Interviewer: The starting design is a nanobody against a bacterial acyl carrier protein.

Target: MQTIKQFFINIDRADIDENSKNLLSDDIIDSIDIMALVSEIEKYYKKPLDAKYIIAENFESFENIKKMIEQAMQ

Starting design: QGQLVESGGGLVQPGGSLRLSCADAGSISRTLAMGWYRQAPGKERELVARIARRGGIRYADFVKGRFTISRDNAKSTLYLQMNSLKPEDTAMYYCAKVVEDEGGQLKLYWGQGTRVTVSA

Predicted complex (target, then binder):
Amino acid sequence: MQTIKQFFINIDRADIDENSKNLLSDDIIDSIDIMALVSEIEKYYKKPLDAKYIIAENFESFENIKKMIEQAMQ
Amino acid sequence: QGQLVESGGGLVQPGGSLRLSCADAGSISRTLAMGWYRQAPGKERELVARIARRGGIRYADFVKGRFTISRDNAKSTLYLQMNSLKPEDTAMYYCAKVVEDEGGQLKLYWGQGTRVTVSA
């Protein structure tokens, strides 16, 4: 969770914390935020994020992001 | 996918104004957001402003009220009104959009850019 918080800080969204839900669905983030997060994730893990994971559902919460990373980066 | 075509760049003096346009003339998938980015020589491309499909707008901190993003859905055109231009605003300006394809994947598309030069 702390790594994911750092990703949000890095894209100038320090206002978002692990308790936030429905991030895209409730317009808390937009899809440009999602593409910036993808870039941060790829930089951190030094590996491309497979395009099949770049779907809105995977970015709706810290837990969804964590689950996606566990599937895509391990 | 859509093609994005920017226009409206040029040479202006400090304090001047320009209005950039971005026509989305290609096939339309579900567009989730559009935005303006800029890249000065030797620097990384950075976000200037963005507007989400449902109308949410955000600006980079350096904009400080000088620029206004807007969208004309009937003309499929995104605008950036730039006022109080400074030499630091000199850059290539790119339109971008994020679409969701039929498989649900999110994709970021770029225009070719329009050049803005601010100098005395």
């Amino acid at each position: 969770m702390q790594t994911i918080k750092q990703f949000f800080i890095n894209i100038d969204r320090a206002d978002i914390d692990e308790n936030s839900k429905n991030l895209l669905s409730d317009d808390i983030i937009d899809s440009i935020d999602i593409m910036a997060l993808v870039s941060e994730i790829e930089k951190y893990y030094k590996k491309p994020l497979d395009a099949k994971y770049i779907i809105a559902e995977n970015f709706e919460s810290f837990e969804n992001i964590k689950k996606m990373i566990e599937q895509a980066m391990q | 996918q859509g093609q994005l075509v920017e226009s409206g760049g040029g040479l202006v003096q400090p304090g001047g104004s320009l209005r950039l346009s971005c026509a989305d003339a290609g096939s339309i998938s579900r567009t989730l957001a559009m935005g303006w980015y800029r890249q000065a020589p030797g620097k990384e491309r950075e976000l200037v402003a963005r507007i989400a499909r449902r109308g949410g707008i955000r600006y980079a901190d350096f904009v400080k009220g000088r620029f206004t993003i807007s969208r004309d859905n009937a003309k499929s055109t995104l605008y950036l009104q730039m006022n109080s231009l400074k030499p630091e605003d000199t850059a290539m300006y790119y339109c971008a959009k994020v679409v969701e394809d039929e498989g649900g994947q999110l994709k970021l598309y770029w225009g070719q850019g329009t050049r803005v030069t601010v100098s005395a």

How does it sit?

Designer: In CDR2, the binder's Arg50, Arg54 and Arg58 form salt bridges with an acidic patch, target Asp27, Asp30 and Asp33. Binder Leu32 and Ala33 in CDR1, with Val98, Leu106 and Leu108 in CDR3, cover the target's helix from Ser31 to Met35. Numbering is sequential along each chain, not by an antibody scheme. All structures and binding outcomes here are computed, not measured.

Interviewer: The first candidate is A52S in CDR2, where the alanine grazes target Asp30. Is it tolerated without loss of affinity?

Designer: Yes, and predicted affinity even improves, so it enters the working design. Ser52 also only grazes Asp30, so the contacts don't explain the gain.

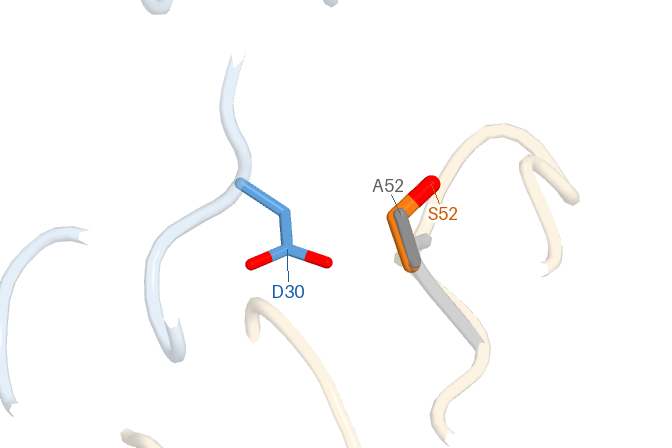
A52S beside target Asp30, with the old side chain gray, the new one orange and target residues blue. These views use one predicted model apiece and draw its polar contacts as dashes; only those that persist from model to model count as bonds in the text.

Interviewer: Binder Arg50 forms salt bridges with target Asp30 and Asp33 and rests on Ile32, while binder Val98 lies against target Ser31, Ile32 and Met35. How does R50Y+V98L affect the thermodynamic favourability of binding?

Designer: It is predicted to drop sharply. No reliable bound structure emerges, and either lost charge or added bulk could be responsible.

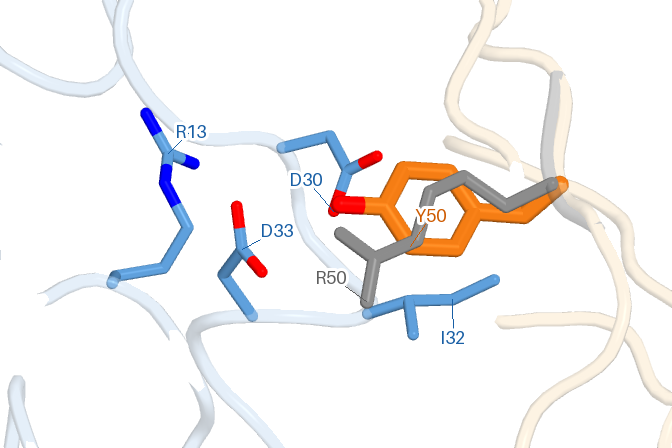
R50Y laid onto the earlier pose, with target Arg13, Asp30, Ile32 and Asp33.

Interviewer: G35I+R50K changes that same arginine and a CDR1 glycine that brushes target Ile32. Is binding gained or reduced?

Designer: Greatly reduced in the prediction, with no dependable placement. Lysine keeps the charge, so perhaps arginine's shape matters, or isoleucine crowds the interface.

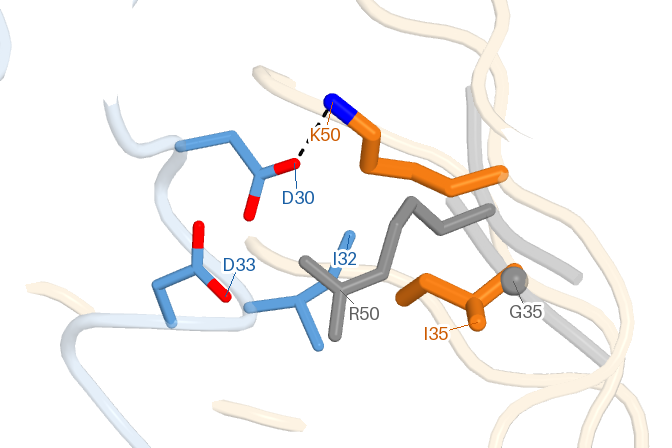
G35I+R50K with target Asp30, Ile32 and Asp33.

Interviewer: In CDR3, Gly103 has no lasting contact, and Gly104 skims target Ile54 and Ile55. Could G103Y+G104A cost the binder some grip?

Designer: No, the modelled grip tightens, and both substitutions carry forward. Tyr103 just reaches target Ile55, while Ala104 keeps the glycine's light contacts. Replacing glycines may steady the loop, though neither substitution can take the credit alone.

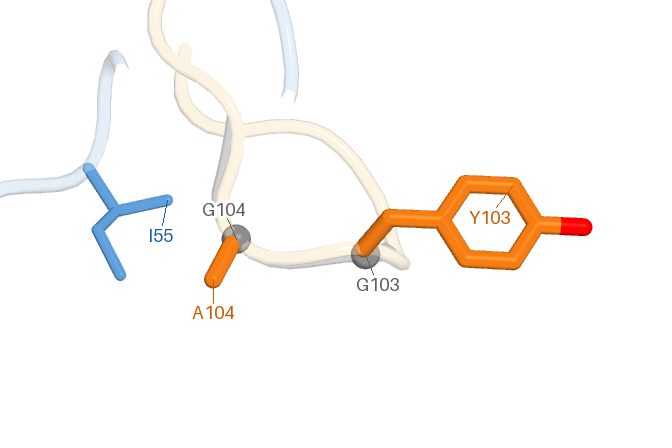
G103Y+G104A with target Ile55.

Interviewer: Binder Ala33 sits against target Ile32, and binder Arg54 pairs with target Asp27. Is binding preserved in the A33I+R54S variant?

Designer: No, predicted binding is much reduced. Ile33 presses on target Asp30, Ser31 and Ile32, while Ser54 hardly reaches Asp27. Crowding, the lost salt bridge or both may outweigh the added contact.

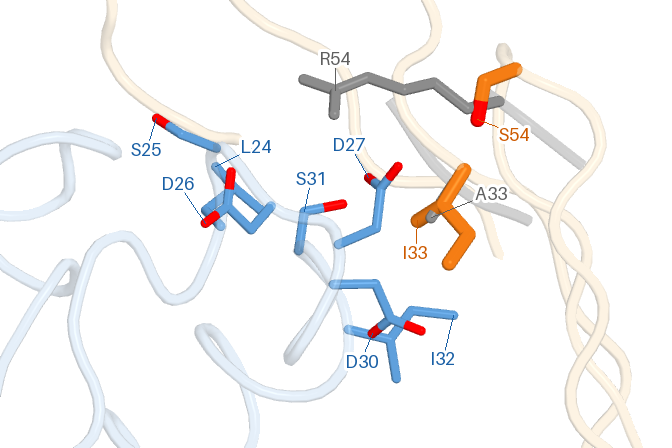
A33I+R54S with target residues including Asp27, Asp30, Ser31 and Ile32.

Interviewer: Binder Leu106 nestles against target Ile34 and Ile54, and its backbone hydrogen-bonds to that of Ile54. Is L106I tolerated without loss of affinity?

Designer: No, a large loss is predicted, and the binder's position becomes uncertain. Isoleucine branches closer to the backbone, which may disturb both the packing and the hydrogen bond.

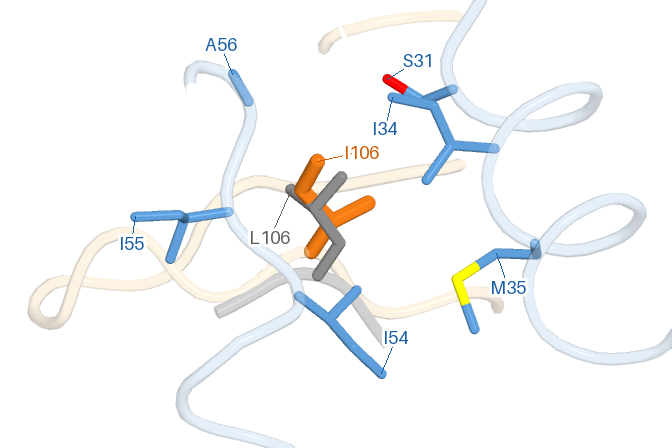
L106I with target residues including Ile34, Met35 and Ile54.

Interviewer: Y103F+L106P replaces that leucine and the tyrosine that brushes target Ile55. What happens to the favourability of binding?

Designer: Computed favourability falls steeply, leaving no trustworthy pose. Proline lacks both leucine's reach and a backbone NH, making it the likelier cause, though the tyrosine's lost hydroxyl could contribute.

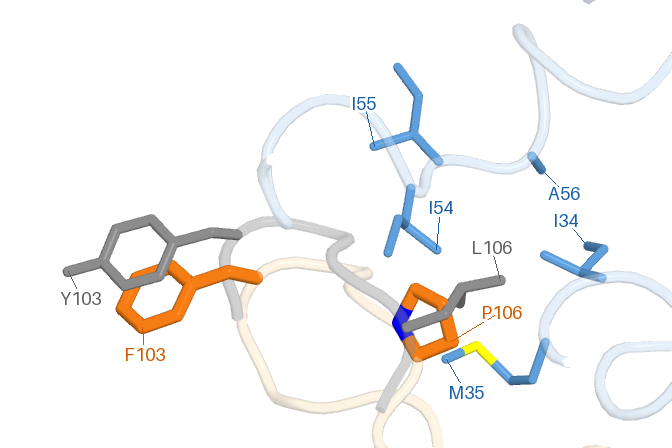
Y103F+L106P with target residues including Ile34, Ile54 and Ile55.

Interviewer: Ile28 in CDR1 makes no consistent contact with the target. Is binding gained or reduced with I28G?

Designer: Neither; predicted binding is about the same. Gly28 makes no regular contact either, which probably explains why. The working design keeps Ile28.

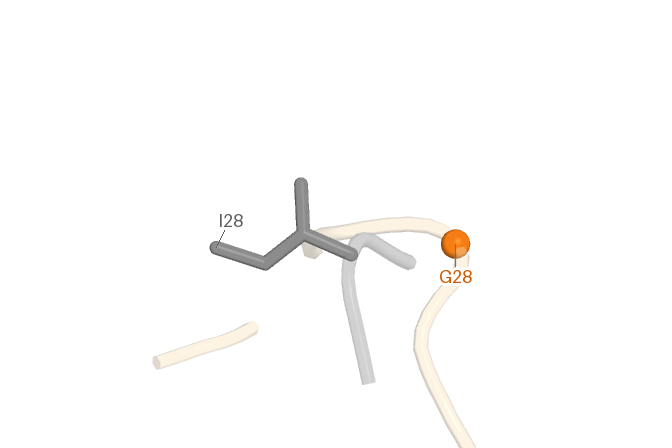
I28G, with the old binder laid onto the new pose and no target residue near enough to draw.

Interviewer: Binder Arg50 pairs with target Asp30 and Asp33. Binder Arg58 also pairs with Asp33, but lies against the target's positive Arg13. Could R50N+R58Q cost some grip?

Designer: Yes, the predicted grip loosens greatly, with no settled arrangement. Neutral amides would ease repulsion from Arg13, but giving up the salt bridges probably costs more.

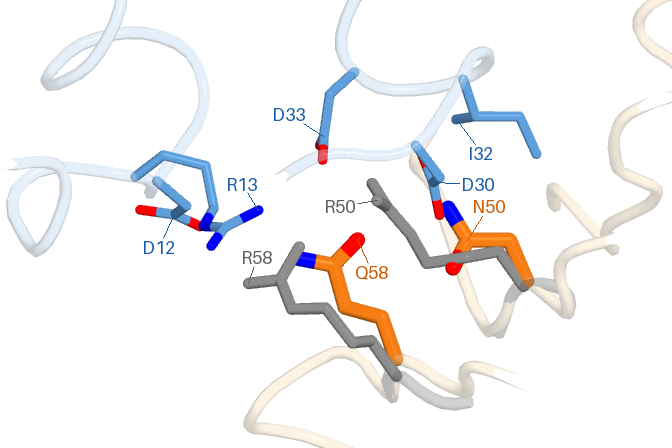
R50N+R58Q laid onto the earlier pose, with target Asp12, Arg13, Asp30, Ile32 and Asp33.

Interviewer: Is binding preserved with V98L alone, where the valine meets target Ser31, Ile32 and Met35?

Designer: No, it is predicted to be far weaker, and no convincing complex forms. The space seems unsuited to a longer side chain. This substitution could therefore account for the R50Y+V98L result by itself.

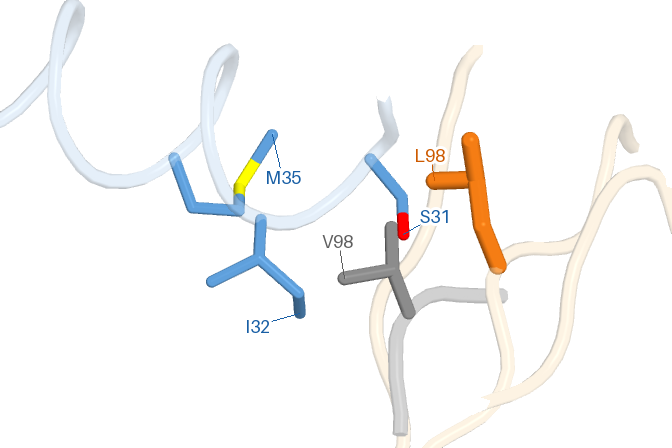
V98L with target Ser31, Ile32 and Met35.

Interviewer: Gly56 in CDR2 has no stable contact with the target. Is G56I tolerated without loss of affinity?

Designer: Yes, and expected affinity rises, so it joins the working design. Ile56 settles against target Asp27, while binder Arg58 loses its salt bridge to target Asp33. The new packing apparently more than compensates.

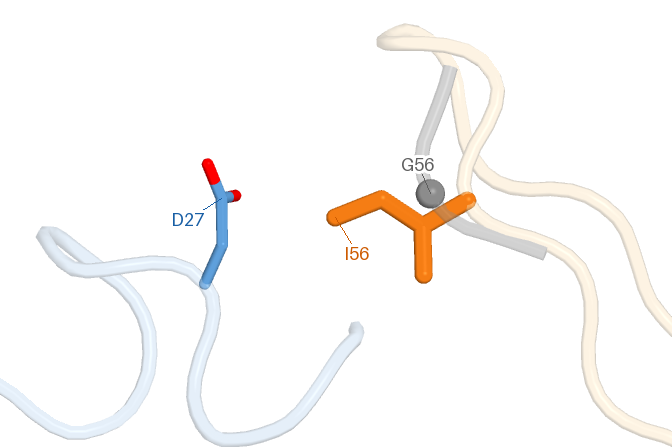
G56I with target Asp27.

Interviewer: A33W replaces the CDR1 alanine resting on target Ile32. How is the thermodynamic favourability of binding affected?

Designer: It goes far down in the prediction, and the binder finds no clear seat. Tryptophan is probably too big, which fits the possible crowding by Ile33.

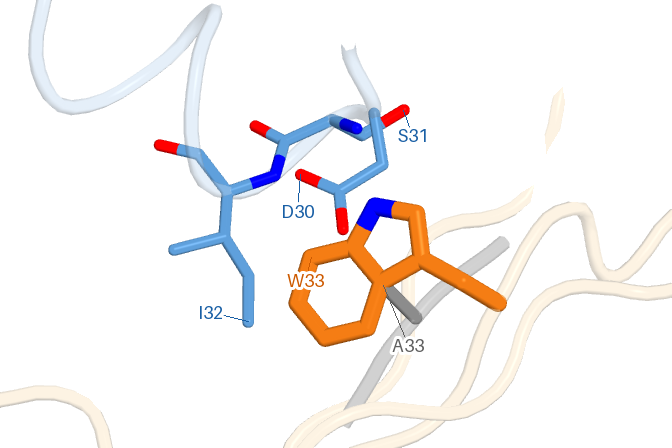
A33W with target Asp30, Ser31 and Ile32.

Interviewer: R50D+V98I changes the arginine bridging target Asp30 and Asp33, and the valine on the target's helix. Is binding gained or reduced?

Designer: Predicted binding is heavily reduced, with no credible pose. Aspartate would be expected to repel the acidic patch, and isoleucine may overfill the valine's space, but their effects can't be separated.

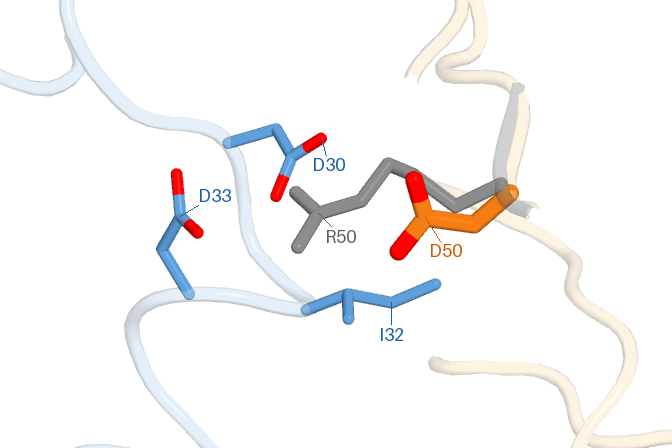
R50D laid onto the earlier pose, with target Asp30, Ile32 and Asp33.

Interviewer: V98G removes the side chain touching target Ser31, Ile32 and Met35. Could that cost the binder some grip?

Designer: Yes, the modelled grip slackens considerably. Gly98 only skims Ser31 and Ile32 and loses Met35, while binder Gln105 loses its packing against target Lys52. Binder Ala33 and Leu106 gain contact with target Asp30 and Ile55 respectively, and binder Ser52 hydrogen-bonds to target Asp27. Those gains seem unable to replace the valine's hydrophobic fit.

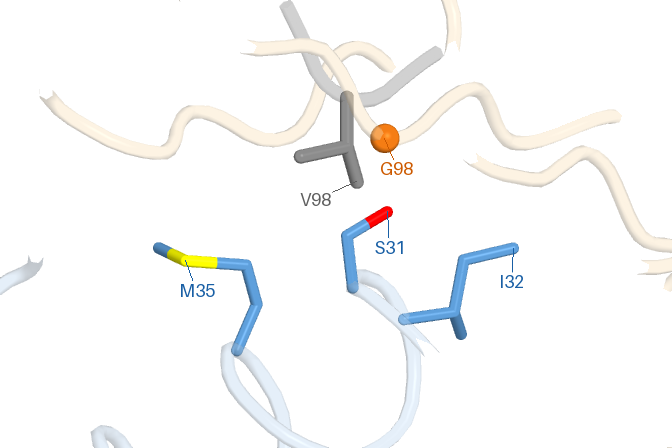
V98G with target Ser31, Ile32 and Met35.

Interviewer: V98Y swaps that same helix-facing valine for an aromatic residue. Is binding preserved?

Designer: No, computed binding falls a long way, and the placement is unreliable. With glycine apparently too small, and leucine and tyrosine too large, the site seems closely matched to valine.

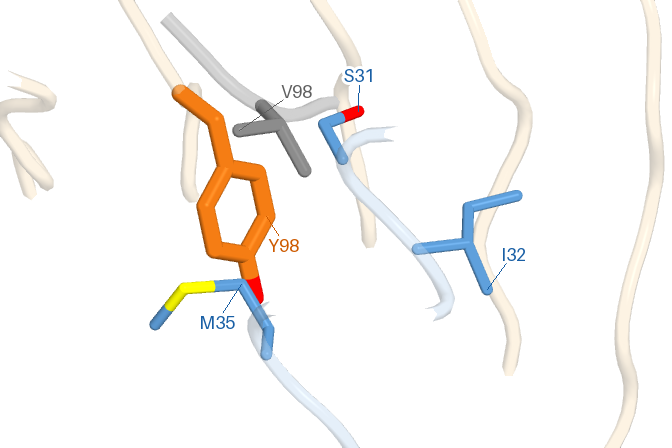
V98Y with target Ser31, Ile32 and Met35.

Interviewer: Binder Gly35 lightly touches target Ile32, and binder Leu108 leans on target Met35. Is G35L+L108V tolerated without loss of affinity?

Designer: No, predicted affinity drops severely, with no well-defined complex. Leu35 may crowd the interface, as Ile35 might have, or the shorter Val108 may fall short of the methionine.

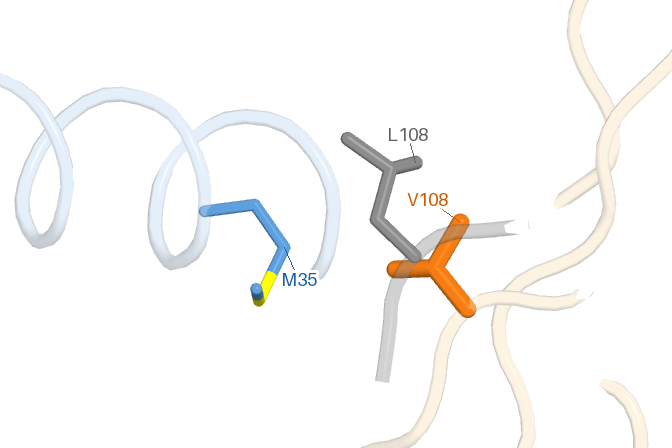
L108V with target Met35.

Interviewer: Which candidate ranks highest overall?

Designer: The one carrying A52S+G56I+G103Y+G104A. It is predicted to bind far better than the start, with a confidently modelled interface.

Final design: QGQLVESGGGLVQPGGSLRLSCADAGSISRTLAMGWYRQAPGKERELVARISRRGIIRYADFVKGRFTISRDNAKSTLYLQMNSLKPEDTAMYYCAKVVEDEYAQLKLYWGQGTRVTVSA

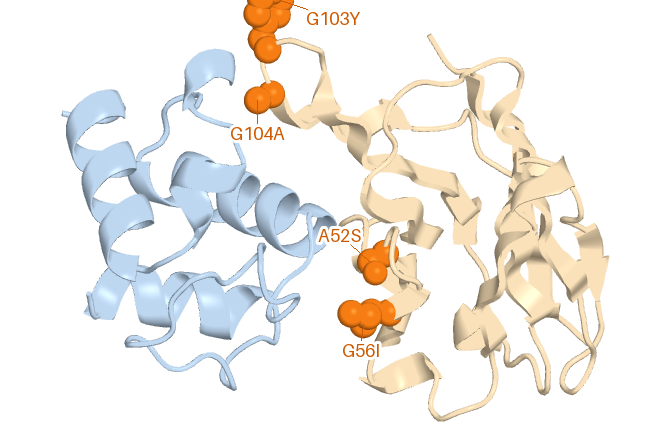
The whole final complex, with the target pale blue, the binder pale orange and side chains that differ from the start as orange spheres.

Interviewer: What does this target want from a binder?

Designer: The predictions favour positive charge facing its aspartates and closely fitted hydrophobic side chains against its helix. Binder Arg50 pairs with target Asp30 and Asp33, and binder Arg54 with target Asp27. Every candidate replacing either fares far worse, although each also carries another substitution.

The clearest preferences are for the binder's Val98 and Leu106, where even close chemical relatives bring large predicted losses. Small residues at binder positions 33 and 35, and Leu108 against target Met35, also look worth keeping, though the evidence for 35 and 108 comes only from paired substitutions.

The predicted gains lie around that core, with serine at binder position 52, isoleucine at 56, and tyrosine and alanine together at 103 and 104. The predictions favour refining those edges while avoiding extra bulk or a cavity against the helix, and any loss of positive charge at the acidic patch.